An exposed phenylalanine dominates the site studied here, standing on a helix of the target where several of the binder's loops converge. The target is a tail assembly chaperone, possibly one domain of it, and the binder is a nanobody. Structures and outcomes alike were computed, not measured, so experiments might show different effects. Residues are numbered sequentially along each chain, not by an antibody scheme.

Target sequence: MERTIALGAFSFVATPREDDLAVSIIFDGRELNATEFNPKREVPIAEMLADQSRQEDLFLAMHTLRETAFMVGIGAIALDEPVRDAFFEAAEKAVEQAVVEAESFQATKH

Starting nanobody sequence: EVQLQASGGGFVQPGGSLRLSCAASGSIDGIYSWGWFRQAPGKEREFVSAITTGLGPPSYYADSVKGRFTISRDNSKNTVYLQMNSLRAEDTATYYCAPIEREGWFKFKIYWGQGTQVTVSS

Predicted structure:
């Protein structure tokens, strides 16, 4: 039911709830943020969770990372400067990994 | 070229209310989020609130203003509002409206406009 997604130095925990899908982002052993996905498109979300594909995992992780990086960048999530620098360095590497993985999916598709 | 002016500031007693407005002129294509920031004398500019079009929560608030301030948007007028209730002396600051463009995954361009003064004093 709950699903853990790894990407670079981040872990994401996707938790289905009655009306939505919650995705938490964990970095340096701490939950930095949680996002909510609208379940009124429940057929796509339910299919994504049932599929358990890496492609859907990457979608959830990248969306959550993108929103969290925005919040850190504008100051809505406050991080001490060393942690903030490490977060963005890790985020950049995670995006690079996700791009490489996505390209591999396209290369194996006929 | 976005041109912005925050307005609606003034003098108010503690416990009072003010509504700030920020209207955009020019193109707003590419604006990811609209933020409110404030700067008190001798302090660094700080985040107050933001409203975004992305997935996830549509609005964000600094802990110091949660439950008292409400950000809203009127897309038909290209205007963002900040409703400030239960004002306190520590809310005294120059308030800035700042549209924010996303320039990639981790880069943002903030368009700082002129601010509007909010003074909370008995």

The phenylalanine is the target's Phe70. In the starting model it was met by the binder's Tyr32 and Ser33 in CDR1, Tyr60 in the framework, and Ile100 and Phe108 in CDR3. Binder Tyr32 and Tyr60 also hydrogen-bonded to target Glu67, while framework Phe47 covered target Ile74, Gly75 and Ala76. Farther along the target's helices, binder Phe106 lay among Ala69, Phe88, Ala91, Glu92 and Val95. Binder Arg102 sat close to target Arg66, a pairing of like charges.

The first round made the change Trp105Arg in CDR3, and predicted affinity rose. The parent's Trp105 had touched target Met62, Arg66 and Val95; Arg105 kept Val95 and formed a salt bridge with target Glu92. A plausible reading is that this spot, with an acidic residue nearby, had no need of a large aromatic side chain. Arg105 was carried forward.

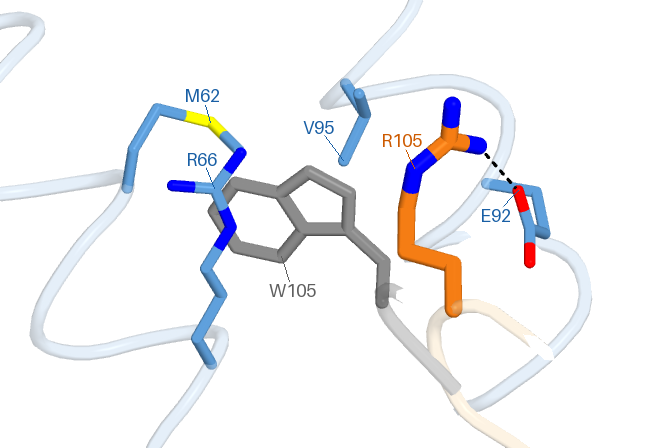
Trp105Arg, with the old side chain in gray, the new one in orange and target residues Met62, Arg66, Glu92 and Val95 in blue. Dashes in these pictures mark polar contacts in a single prediction; some don't hold up in repeat predictions, and the text doesn't count them.

The next round combined Ser33Ile in CDR1 with Pro57His in CDR2. The pair was a poorer predicted binder than the parent, which was retained. Ile33 still touched target Phe70, but binder Tyr32 lost its contact there. His57 made no steady contact, whereas Pro57 had been marginally near target Glu67; Tyr60 gained contact with that glutamate. The larger Ile33 may have crowded Tyr32, though the pairing leaves the cause open.

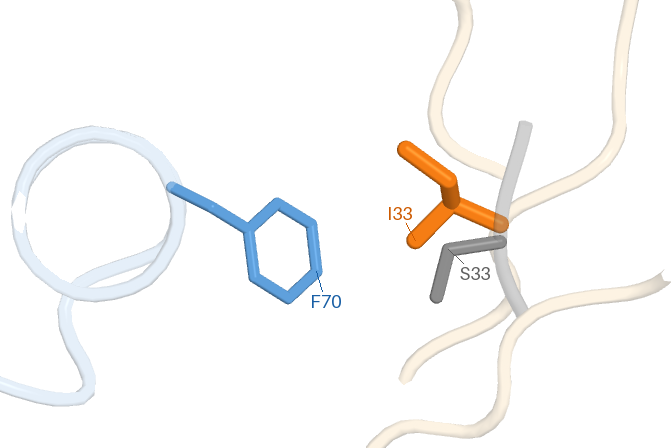
Ser33Ile beside target Phe70.

Tyr32Arg in CDR1 and Ile110Thr in CDR3 were then tried together, and the calculation strongly disfavored them. The parent's Tyr32 lay against target Phe70, and its Ile110 came marginally near target Ile74. The changed design could not be placed reliably, so its new contacts cannot be described. Exchanging an aromatic ring for a charged chain beside Phe70 may have contributed. The parent was unchanged.

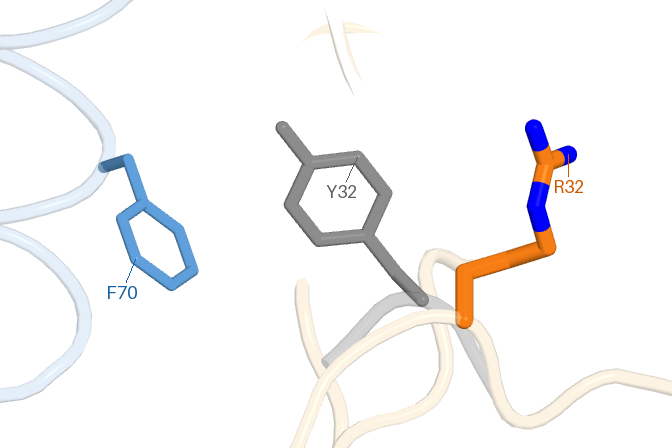
Tyr32Arg near target Phe70, with the variant laid onto the earlier design's pose.

Ser33Pro in CDR1 was joined with Phe106Leu in CDR3, and this pair was expected to reduce affinity. Pro33 kept contact with target Phe70. Leu106 retained Ala91, Glu92 and Val95 and touched Arg66, but gave up the parent's contacts with target Leu65, Ala69 and Phe88. The pose also shifted: binder Arg102 gained a salt bridge with target Glu67 and a contact with Phe70, and Phe47 reached Gly75, while Tyr32 left Phe70 and Arg105 lost its salt bridge with Glu92. Leucine's smaller side chain may have filled the helical surface less well, but Pro33 could also have been responsible. The parent stayed in place.

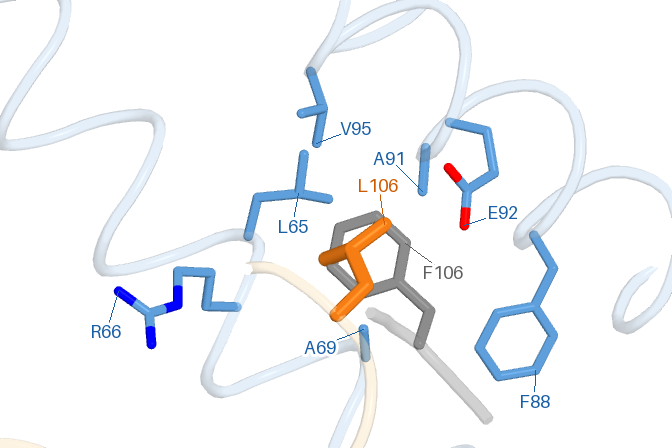
Phe106Leu among target residues Leu65, Arg66, Ala69, Phe88, Ala91, Glu92 and Val95.

Another round paired Ser33Ile with Ala50Ser, the latter in CDR2. Its predicted effect was strongly negative, and the parent was kept. In the parent, Ser33 touched target Phe70 and Ala50 lay at the margin of Phe70 and Ile74. No trustworthy placement emerged for the variant. Added bulk at 33 and added polarity at 50 are both possible causes, and the model does not separate them.

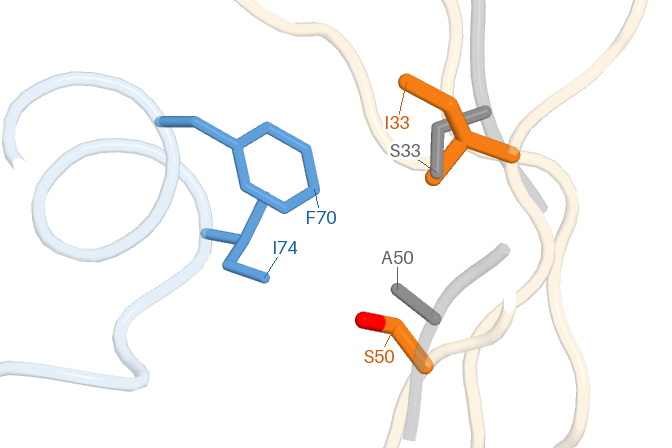
Ser33Ile/Ala50Ser near target Phe70 and Ile74.

Tyr32Pro/Ser33Val, two neighboring CDR1 changes, made a far poorer predicted binder. Both parent residues had rested against target Phe70, and the replacements again lacked a dependable pose. Proline removed the aromatic ring of Tyr32, a plausible contributor, although Val33 came with it. The parent remained the reference.

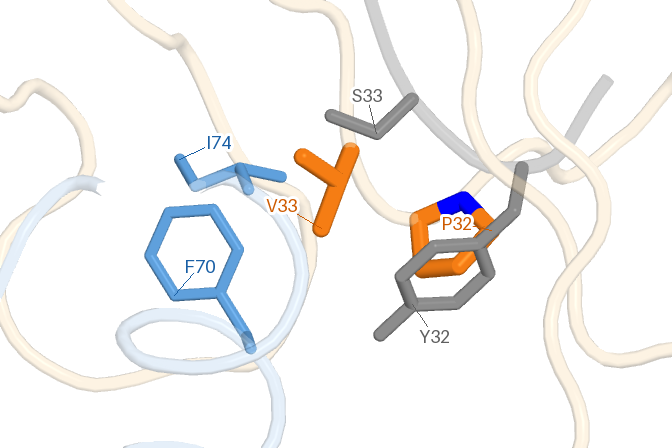
Tyr32Pro/Ser33Val near target Phe70 and Ile74.

With Pro57Gly in CDR2 and Arg105Pro in CDR3, predicted affinity was essentially unchanged, so the parent was not replaced. Pro105 lost the salt bridge with target Glu92 and the contact with Val95, coming only marginally near Arg66 and Ala69. Gly57 had no steady contact. The pose shifted, with binder Phe47 gaining target Gly75 and Thr52 losing Phe70. The level result suggests that the salt bridge of Arg105 was not indispensable, unless another part of the double change offset its loss.

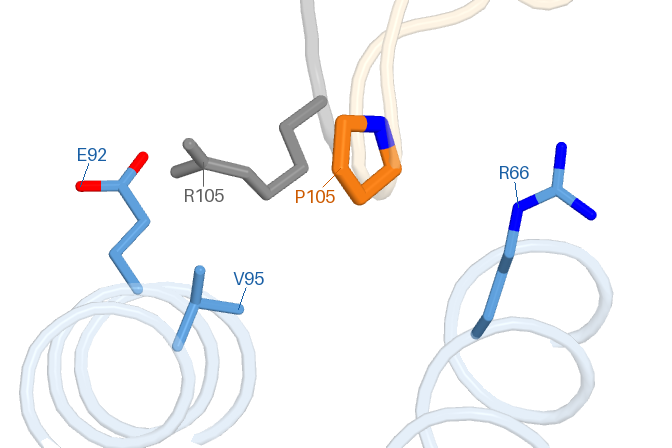
Arg105Pro near target Arg66, Glu92 and Val95.

Pro57Gly returned in the following round alongside Pro58Arg, also in CDR2. The calculation favored this pair over the parent, and both changes were adopted. Gly57 again made no steady contact, but Arg58 formed a salt bridge with target Glu67, where Pro58 had touched nothing steadily. Binder Tyr60 also gained contact with Glu67. Opposite charges offer a natural explanation, though glycine's share was not isolated.

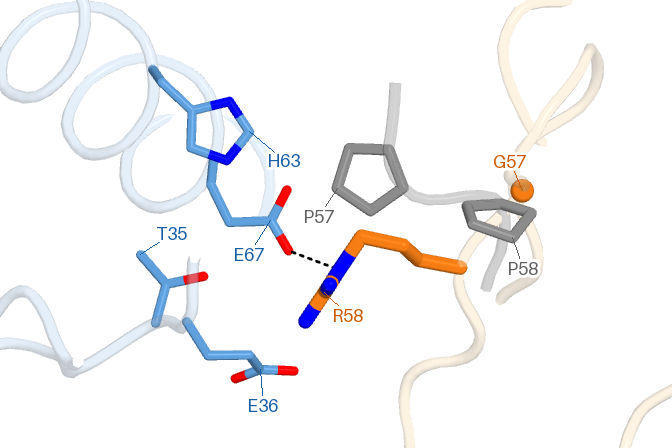
Pro57Gly/Pro58Arg near target Thr35, Glu36, His63 and Glu67.

Phe106Ile and Phe108Tyr, both in CDR3, were introduced together and were expected to enhance affinity. They joined the parent. Ile106 kept target Leu65, Arg66, Ala69, Ala91, Glu92 and Val95 but released Phe88, which binder Lys107 then touched. Tyr108 stayed against target Phe70. Arg102 moved away from the like-charged Arg66, while Arg105 lost its salt bridge with Glu92. A compact, branched side chain may have suited the groove at 106 better, but this round alone could not divide credit between the two changes.

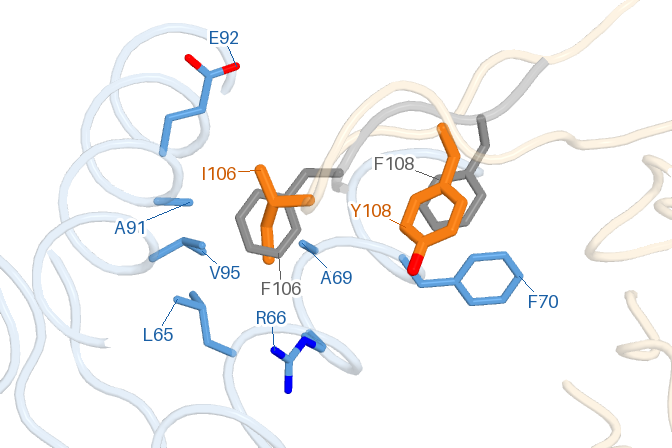
Phe106Ile/Phe108Tyr near target Leu65, Arg66, Ala69, Phe70, Ala91, Glu92 and Val95.

Two CDR2 changes, Thr52Arg and Gly56Ser, left predicted affinity about level, and the parent was retained. Thr52 had touched target Phe70; Arg52 instead formed a salt bridge with target Glu67. Position 56 had no steady contact before or after. Since Arg58 already supplied positive charge near Glu67, a second arginine may have added little. Binder Arg102 also returned close to target Arg66.

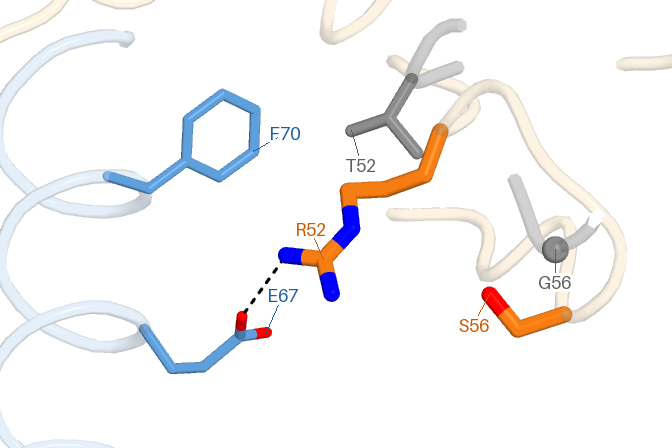
Thr52Arg/Gly56Ser near target Glu67 and Phe70.

Ser33Ala was tested by itself in CDR1, and the calculation found practically no difference. Alanine kept the contact with target Phe70. The serine hydroxyl therefore seems to have mattered little here, while a small side chain was enough. The parent carried on with Ser33.

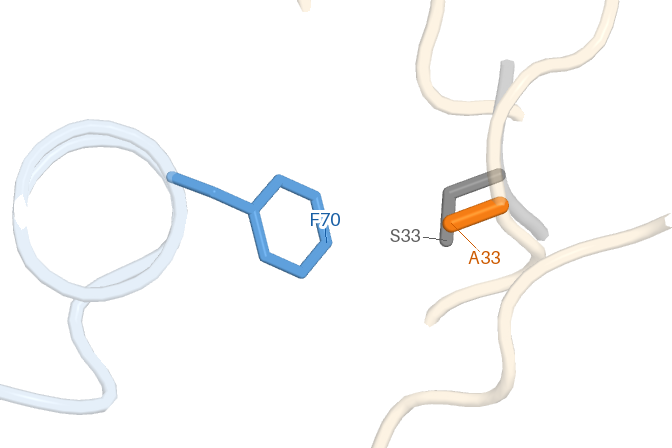
Ser33Ala beside target Phe70.

In CDR3, Arg102Gln was combined with Ile106Phe, which restored an earlier residue. The pair was disfavored by the calculation, leaving the parent in force. Phe106 regained target Phe88 but lost Leu65 and Arg66. Binder Arg105 recovered its salt bridge with Glu92, and Tyr108 gained contact with Ala69 and a hydrogen bond to the backbone of Phe70; Lys107 lost Phe88. Neither residue at 102 had a steady contact. The larger ring may have fitted less well than isoleucine, despite the contacts gained.

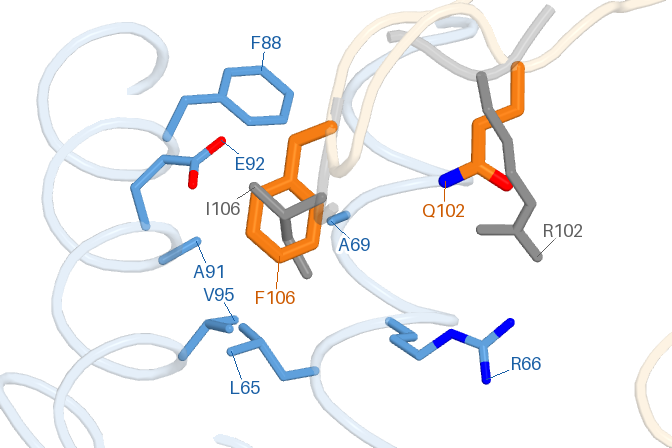
Arg102Gln/Ile106Phe near target Leu65, Arg66, Ala69, Phe88, Ala91, Glu92 and Val95.

Ala50Thr in CDR2 and Ile110Lys in CDR3 gave a poorer predicted binder, and the parent stood. Thr50 reached target Phe70, and Lys110 hydrogen-bonded to the backbone of target Gly73. Meanwhile, binder Ser33 lost Phe70 and Ile100 lost Ile74. The new contacts may not have repaid those losses; which change mattered more is unknown.

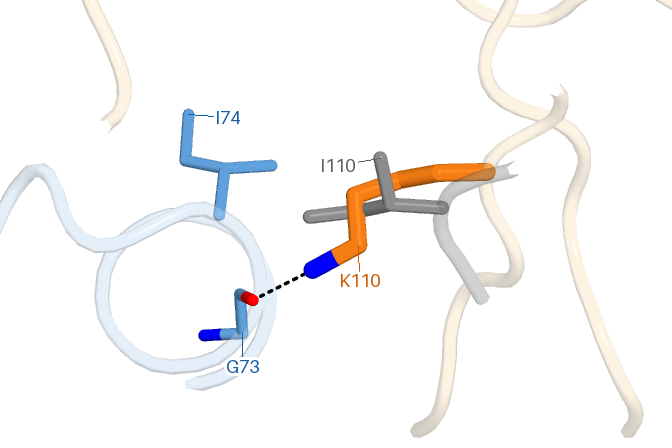
Ile110Lys near target Gly73 and Ile74.

Thr53Val in CDR2 was paired with another Ile106Phe, and predicted affinity fell. Position 53 lacked steady contact either way. Phe106 again exchanged target Leu65 and Arg66 for Phe88, while Lys107 lost Phe88. Arg105 regained its salt bridge with Glu92, Arg58 touched Glu67, and Arg102 neared the like-charged Arg66. Phenylalanine's bulk remains a plausible drawback, since its return accompanied a decline with a different partner. The parent kept Ile106.

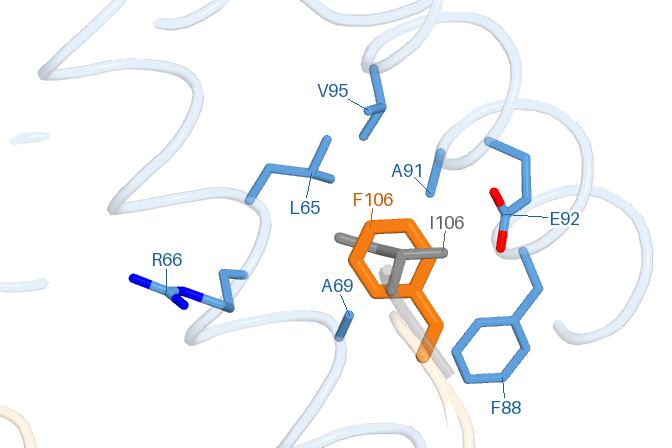
Ile106Phe near target Leu65, Arg66, Ala69, Phe88, Ala91, Glu92 and Val95.

Lys109Arg, a single CDR3 change, had a negligible predicted effect. Neither side chain made steady contact with the target, and both carry positive charge, which fits the flat result. The parent was left as it was.

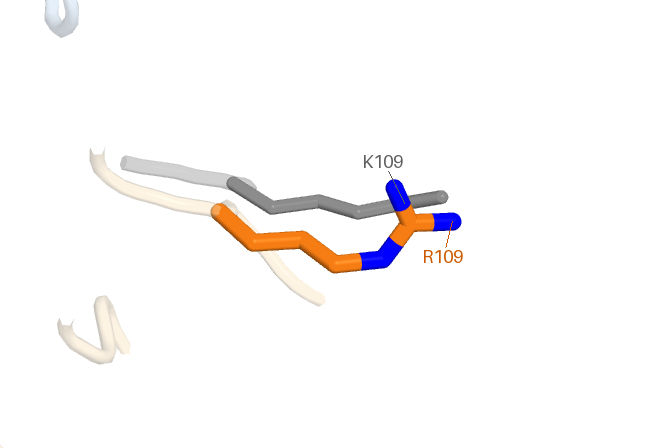
Lys109Arg, with no target residue close enough to be drawn.

Tyr32Gly/Ser33Tyr placed a glycine and a tyrosine side by side in CDR1. The predicted effect was severely negative, and the parent was retained. Tyr33 touched target Phe70, but Gly32 had no steady contact, and binder Phe47 lost Gly75. An aromatic ring at 33 apparently did not make up for the one removed at 32.

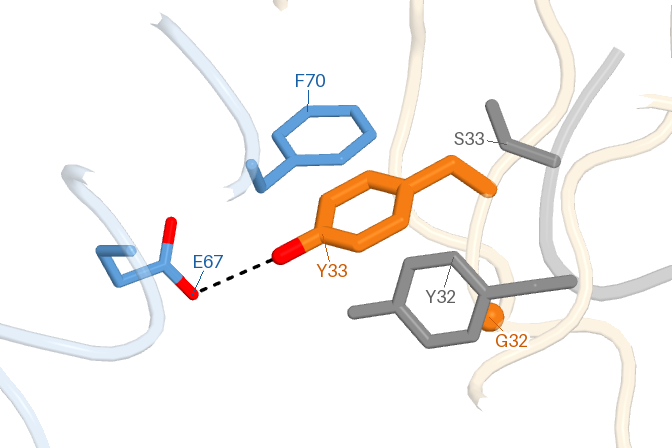
Tyr32Gly/Ser33Tyr near target Glu67 and Phe70.

The best design overall was therefore the parent established by Phe106Ile/Phe108Tyr, which also carried Trp105Arg and Pro57Gly/Pro58Arg. It was a far better predicted binder than the starting nanobody, though confidence in its modelled interface was only moderate.

Final nanobody sequence: EVQLQASGGGFVQPGGSLRLSCAASGSIDGIYSWGWFRQAPGKEREFVSAITTGLGGRSYYADSVKGRFTISRDNSKNTVYLQMNSLRAEDTATYYCAPIEREGRIKYKIYWGQGTQVTVSS

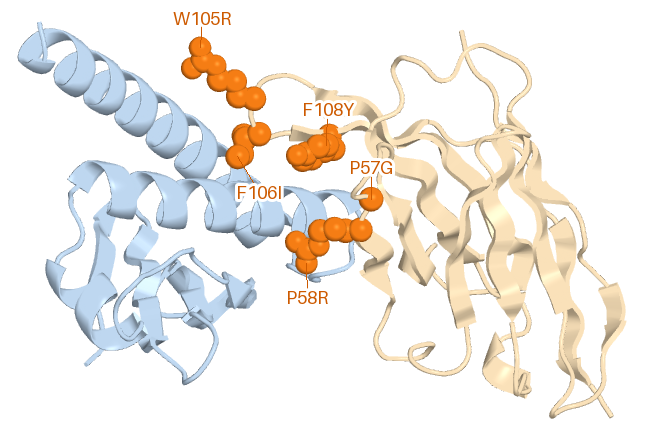
The whole final complex, with the target in pale blue, the binder in pale orange and the side chains that differ from the start as orange spheres.

For this target, the predictions favor an aromatic cluster around Phe70, with tyrosine at binder positions 32, 60 and 108. Every replacement of Tyr32 was strongly unfavorable, though always alongside another change; Tyr60 was never varied, and the effect of Tyr108 was not isolated. Position 33 should stay small: alanine matched serine, while larger residues appeared only in losing pairs. Arginine at 58 suits acidic Glu67, with the caveat that it arrived with Gly57. At 106, isoleucine is favored among target Leu65, Arg66, Ala69, Ala91, Glu92 and Val95; leucine and a return to phenylalanine both accompanied losses. Position 105 favors arginine over tryptophan, but its salt bridge with Glu92 looks optional. Framework Phe47, never varied, covers Ile74, Gly75 and Ala76 and is reasonable to keep. The predictions advise against disrupting Tyr32, adding bulk at 33, or counting new polar contacts as gains when they come with lost contacts around Phe70.